# Reshaping a nanobody against a YcfA family protein

The surface this nanobody covered, on a YcfA family protein from an Anaerolineae bacterium, had two parts: a helix mixing charged and hydrophobic side chains, and a neighbouring patch from near the end of the chain. All structures here were modelled, and every verdict on binding came from computation rather than experiment.

Target sequence: MRWKNIKARDLQILIGKLDLKDGKNRSAPHRKYWYYLDGKKHHRITLPNIHGGSGSISTGFLQKIRNQLSVTNPQFIDLINCPLSAKEYEKIIRNK

Starting nanobody: EVQLVESGGGLVQAGGSLRLSCVASGITISDSAMAWYRQPPGNERDWVATILDDRTFYADSVKGRFTVSRDNAKNTLYLQMNSLEPEDTATYYCWDALRNIWGQGTLVTVSS

Residues are numbered sequentially along each chain, not by an antibody scheme. Each mutant carried changes to the nanobody and was compared with the template, the best design up to that point.

## A33V/L98I

A33 in CDR1 and L98 in CDR3 both touched target Q12 and formed backbone hydrogen bonds with it; A33 also met target I13. The mutant was predicted to perform far below the template.

It had no reliable pose. Both new side chains branch close to the backbone, which may have crowded the helix.

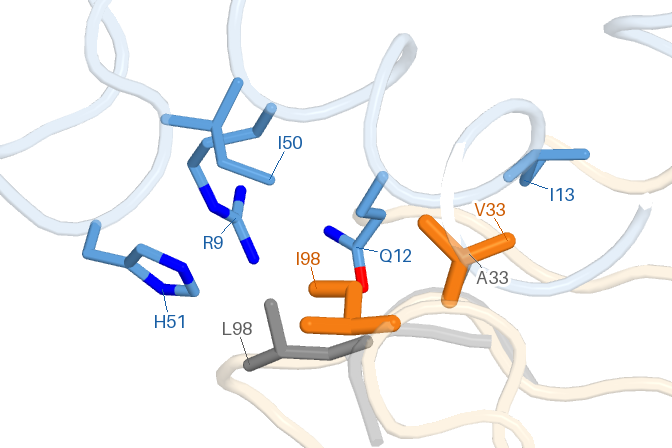
A33V/L98I overlaid on the template's pose near target Q12 and I13, with old side chains gray, new ones orange and target residues blue. Dashes in these pictures mark polar contacts in a single prediction; some don't hold up in repeat predictions, and the text doesn't count them.

## F57H/N100Q

F57 in CDR2 rested against target N81, and N100 in CDR3 against target G16. This pair was judged a probable loss for binding.

The complex could not be modelled confidently. A more polar ring or a longer amide could each have disturbed the fit.

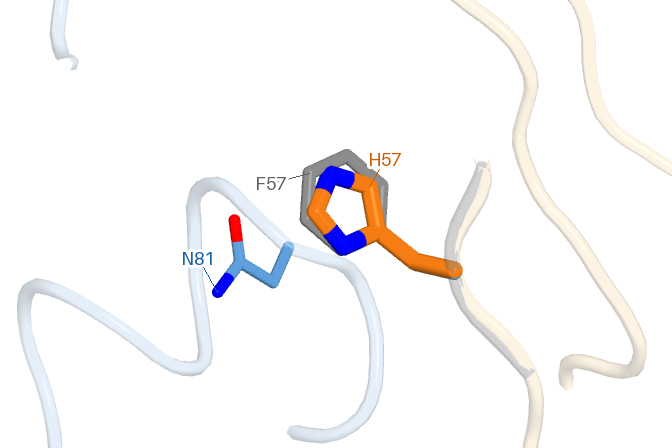
F57H overlaid on the template's pose beside target N81.

## F57Y/A97G

F57 lay on target N81, while A97 in CDR3 touched target Q12 and I13. What these changes produced was weaker predicted binding.

No dependable pose emerged. Glycine removes a methyl group and loosens the loop, though tyrosine's added hydroxyl might equally have interfered.

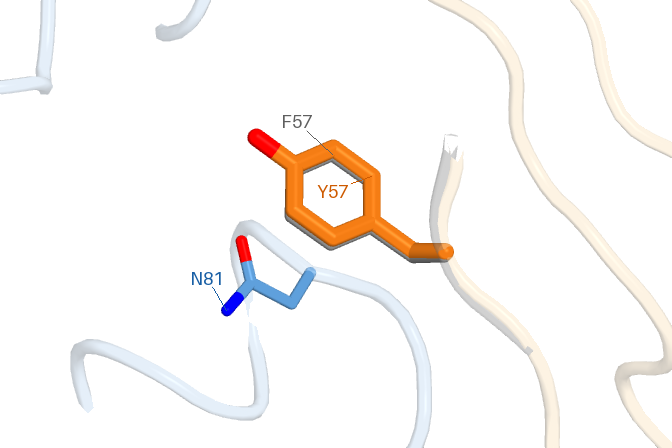
F57Y overlaid on the template's pose next to target N81.

## S30D/L98P

S30 in CDR1 only grazed target R9; L98 lay against target Q12 and bonded to it through the backbone. The mutant was predicted to outperform the template by a wide margin, and replaced it.

D30 found no lasting partner, and P98 kept the Q12 contact without the hydrogen bond. Binder D31 traded its backbone bond to target R9 for one to Q12 while settling against R9, and binder L52 reached target I13. Proline may have stiffened CDR3 in a useful shape, although the changes were not tested separately.

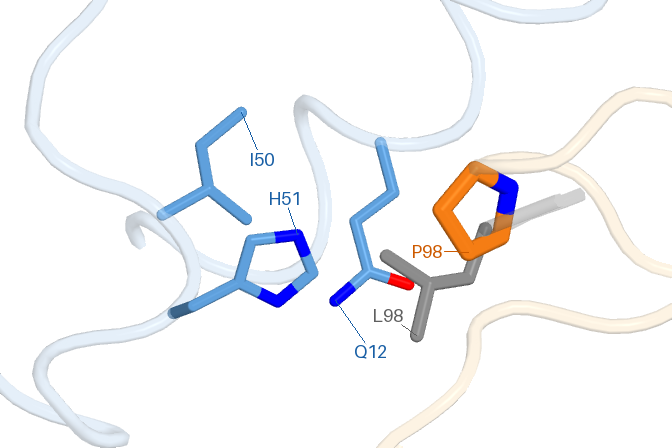
L98P beside target Q12, I50 and H51.

## S32E/N100D

S32 in CDR1 brushed target Q12, and N100 sat against target G16. The computed verdict was a probably much worse binder.

The pose was uncertain. Both changes add negative charge, which may be costly where it is shielded from water without a partner.

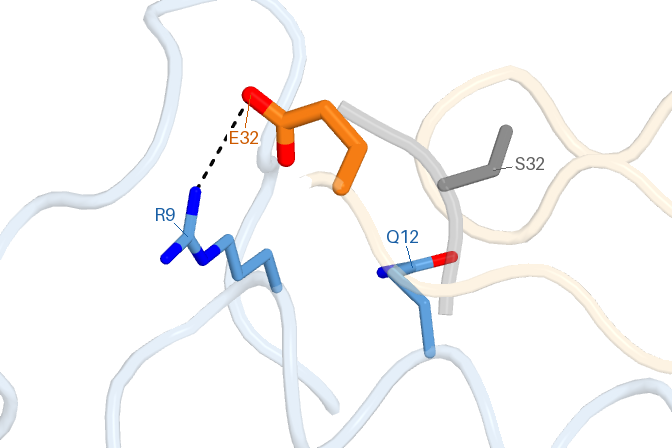
S32E near target R9 and Q12.

## D54E/P98L

D54 in CDR2 had no consistent target contact, and P98 leaned on target Q12. Together the changes weakened predicted binding.

E54 remained unengaged. L98 recovered its bond to Q12 and touched target H51, but binder A97 lost a backbone hydrogen bond with target G16. This suggested that proline helped position the loop, though D54E may have contributed.

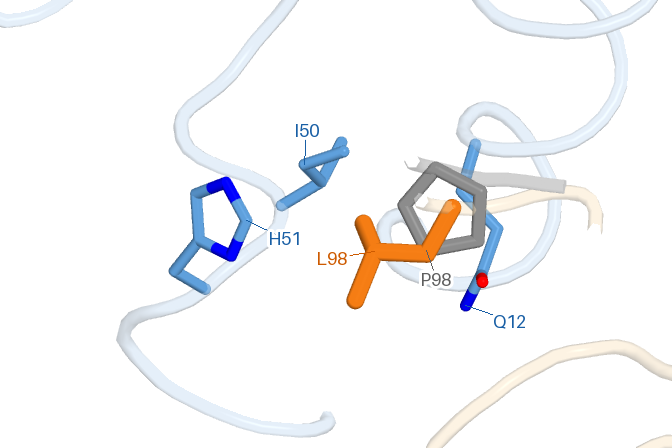
P98L with target Q12, I50 and H51.

## L52V/D53S

In CDR2, L52 touched target D10 and I13, while D53 formed a salt bridge with target R9 and lay near the like-charged D10. The mutant was predicted to underperform the template.

V52 met R9 and D10 but no longer reached I13, and S53 hardly contacted R9. Binder D31 picked up a salt bridge to R9, which apparently did not make up for the losses.

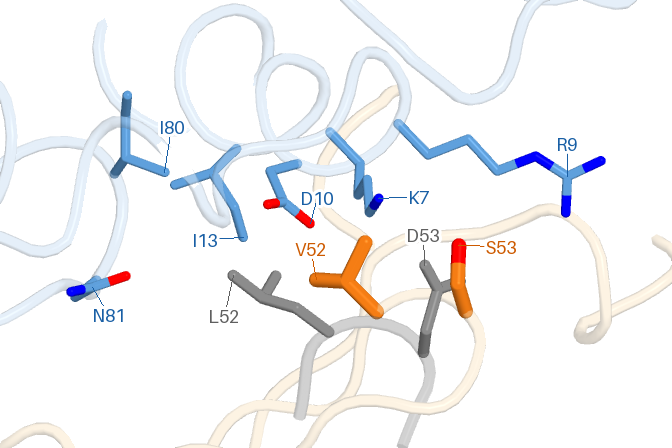
L52V/D53S among target R9, D10 and I13.

## D31Q/F57L

D31 in CDR1 lay against target R9 and made a backbone hydrogen bond to target Q12; F57 touched target N81. This mutant was rated a probably better binder and became the template.

Q31 and L57 kept those same contacts, so neither explained the gain directly. Elsewhere, binder N100 gained a hydrogen bond to the backbone of target G16, and binder D53 no longer sat close to target D10's charge, hinting at a subtle resettling.

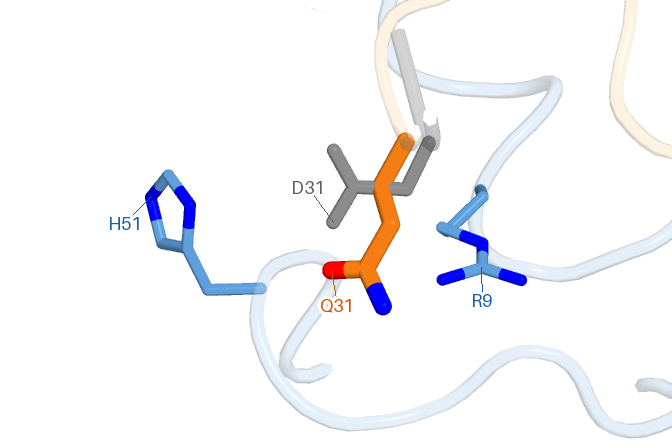
D31Q near target R9 and H51.

## S32K/L52H

S32 skimmed target Q12, and L52 covered target D10 and I13. What the pair produced was far weaker predicted binding.

No pose could be trusted. Histidine is a poor substitute for leucine against isoleucine, and lysine, like glutamate earlier, may have been too large for position 32.

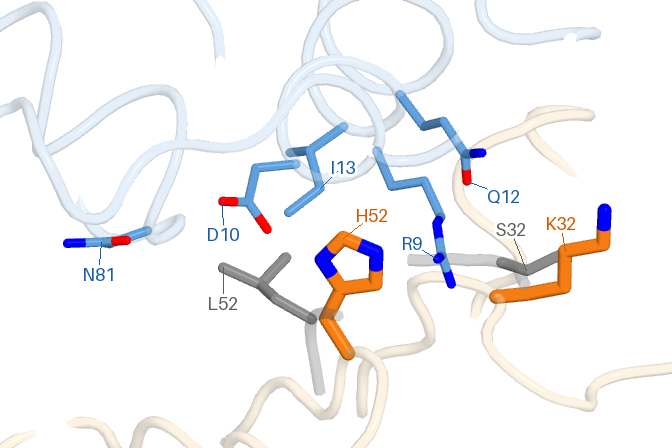
S32K/L52H around target R9, D10, Q12 and I13.

## Q31P/S32G

Q31 contacted target R9 and bonded to target Q12 through its backbone, while S32 had only a glancing contact with Q12. The mutant fell far short of the template in the predictions.

The pose shifted: P31 lost steady contact, G32 just grazed R9 and Q12, and binder L52 left target D10. Proline beside glycine plausibly reshaped CDR1.

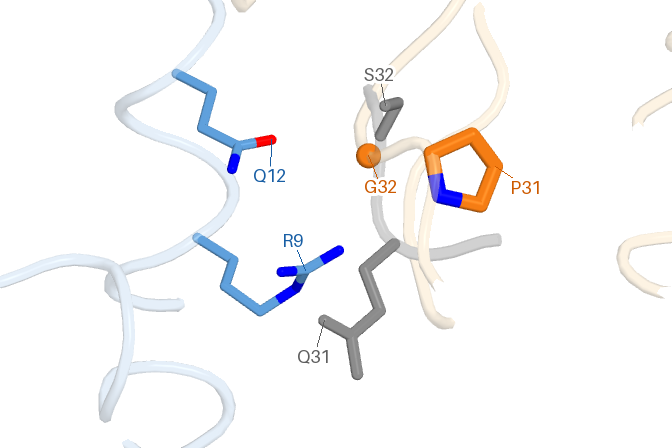
Q31P/S32G near target R9 and Q12, with the old binder overlaid on the new pose.

## Q31D/W95N

Q31 engaged target R9 and Q12, and W95 in CDR3 spanned target I13, G16 and K17. This was assessed as probably a much worse binder.

The nanobody docked differently, with D31 on target G52 and N95 lacking a stable contact. Since earlier templates had accommodated D31, losing tryptophan's broad ring was the likelier cause.

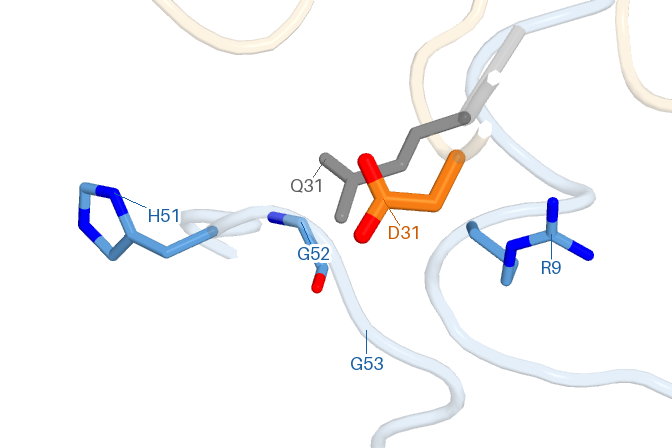
Q31D with target R9, H51, G52 and G53.

## P98L/N100R

P98 touched target Q12. In this template, N100 lay on target G16 and hydrogen-bonded to both its backbone and target D19. The result was much weaker predicted binding.

The model gave no convincing pose. Arginine could in principle pair with D19, but may have been too long, and P98L had already featured in a weaker mutant.

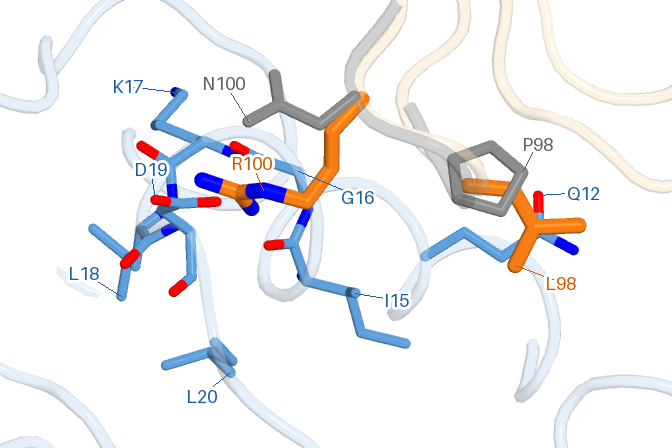
P98L/N100R overlaid on the template's pose near target Q12, G16 and D19.

## R55H/N100G

R55 in CDR2 formed a salt bridge with target D10, and N100 bonded to target G16 and D19. The mutant was predicted to trail the template by a long way.

Its placement was unresolved. Histidine is shorter than arginine and mostly uncharged, and glycine has no side chain, so two polar anchors were probably lost together.

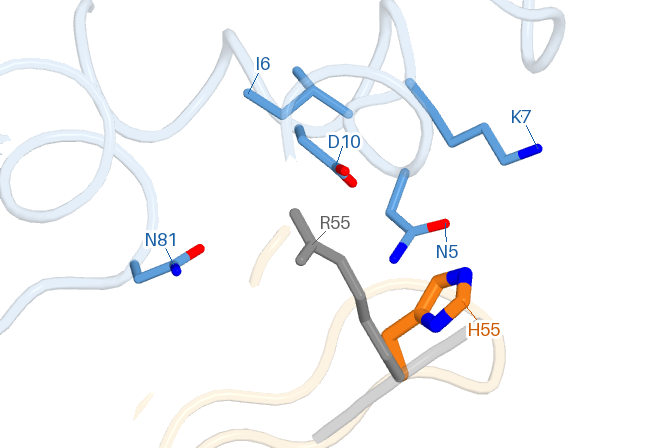
R55H overlaid on the template's pose near target N5, D10 and N81.

## L52R/P98S

L52 sat against target D10 and I13, and P98 against target Q12. The computation marked this as probably a far worse binder.

No reliable complex formed in the model. Arginine would put a charge beside hydrophobic I13, while serine would give up proline's rigidity.

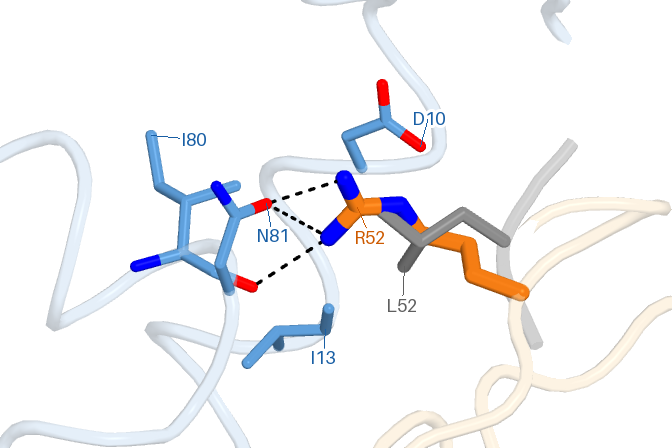
L52R near target D10, I13, I80 and N81.

## D53E/D54Q

D53 made a salt bridge with target R9 and a backbone hydrogen bond to target D10; D54 had no regular partner. What these changes produced was tighter predicted binding, and both were carried into the template.

E53 kept both interactions, touched target K7 and hydrogen-bonded to target S54, despite lying near D10's negative charge. Q54 also met K7, and binder T50 gained a bond to the backbone of target N81. The longer side chains seemed to extend CDR2's reach.

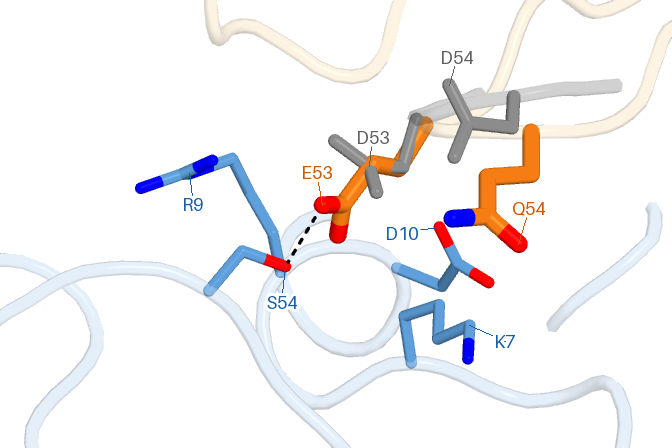
D53E/D54Q with target K7, R9, D10 and S54.

## Q54L/N100L

Q54 rested on target K7, and N100 hydrogen-bonded to target G16 and D19. The mutant was predicted to be far inferior to the template.

It lacked a credible pose. Leucine cannot make side-chain hydrogen bonds, which probably mattered most at position 100.

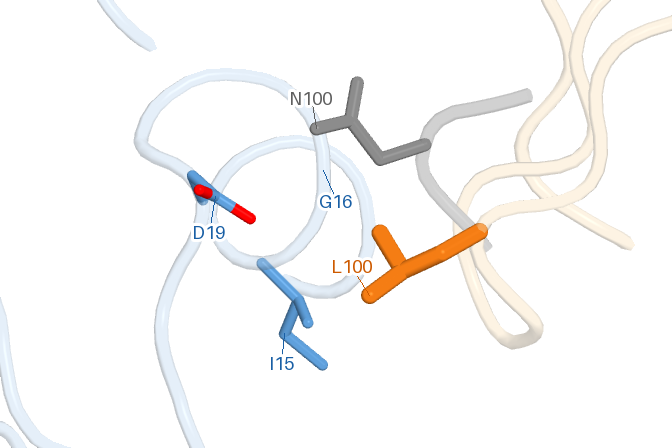
N100L beside target I15, G16 and D19.

## A35L/N100H

A35, at the end of CDR1, scarcely met target C82, while N100 held target G16 and D19. The pair was judged likely to bind much worse.

The nanobody adopted another pose, with L35 brushing G16 and H100 bonding to target R31 and Y33. Added bulk at either position may have blocked the original fit.

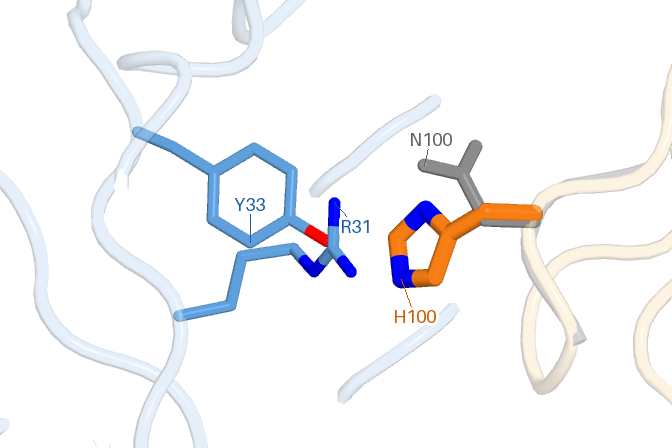
N100H near target R31 and Y33, with the old binder overlaid on the new pose.

## E53Q/R55K

E53 paired with target R9 and contacted target K7, D10 and S54. R55 paired with D10 and hydrogen-bonded to target N81 and the backbone of target N5. These changes lowered predicted binding.

Q53 still contacted K7, R9 and D10 but lost the salt bridge and the S54 bond; K55 kept only the N5 bond. Lysine preserved the charge, yet apparently could not replace arginine's branched array of hydrogen-bond donors.

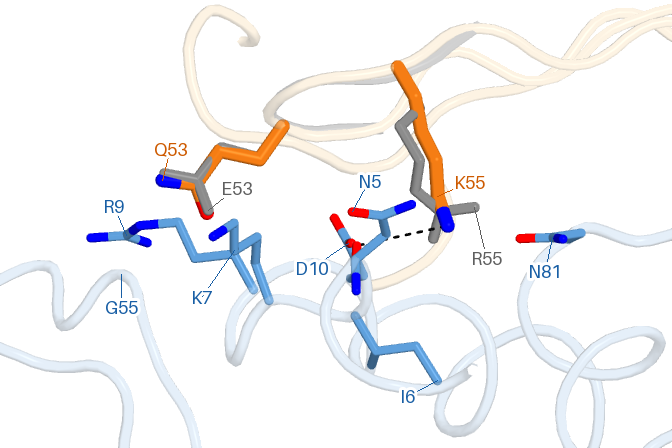
E53Q/R55K among target N5, R9, D10 and N81.

## L57F/A97L

L57 touched target N81; A97 lay against target I13 and shared a backbone hydrogen bond with target G16. The mutant was predicted to perform far worse than the template.

No firm pose was found. Earlier templates had accommodated F57, so crowding by L97 was the more plausible cause.

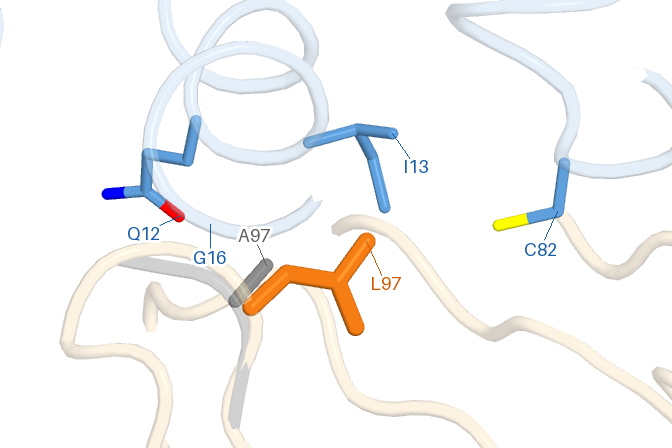
A97L overlaid on the template's pose near target Q12, I13 and G16.

## The best design

The best design carried S30D/D31Q/D53E/D54Q/F57L/L98P. It had a confidently modelled interface and was predicted to bind far better than the starting nanobody.

Final sequence: EVQLVESGGGLVQAGGSLRLSCVASGITIDQSAMAWYRQPPGNERDWVATILEQRTLYADSVKGRFTVSRDNAKNTLYLQMNSLEPEDTATYYCWDAPRNIWGQGTLVTVSS

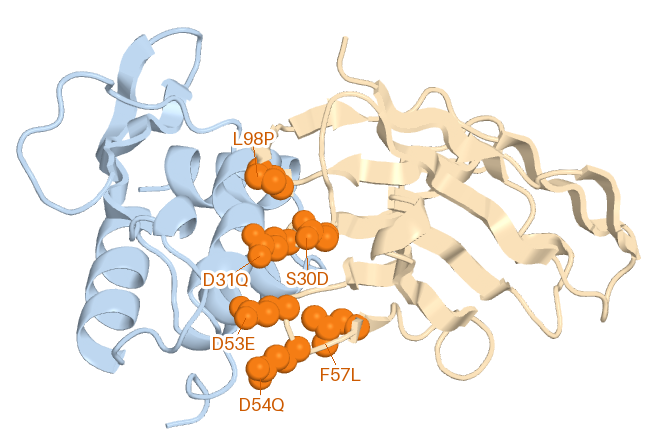
The final complex, with the target pale blue, the binder pale orange and side chains that differ from the start as orange spheres.

## What this target wants

Along the target's helix, the predictions favored hydrophobic cover for I13 from binder L52 and W95, with small alanines at 33 and 97 and proline at 98. Binder Q31 and A33 held target Q12 through their backbones. Asparagine at 100 bonded to target G16 and D19, and every mutant replacing it fared worse.

In CDR2, the predictions favored glutamate at 53 for target R9, glutamine at 54 for target K7, and arginine at 55 for target D10, N5 and N81. Binder L57, T50, W47 and E44 covered the second patch at target N81, C82, P83 and K87, although the last three binder positions were never varied.

The predictions argued against extra bulk at 33, 35 or 97, replacing S32, putting polar residues at 52 or 95, and giving up the CDR2 salt bridges. Because changes always came in pairs, each single-position preference remained an inference.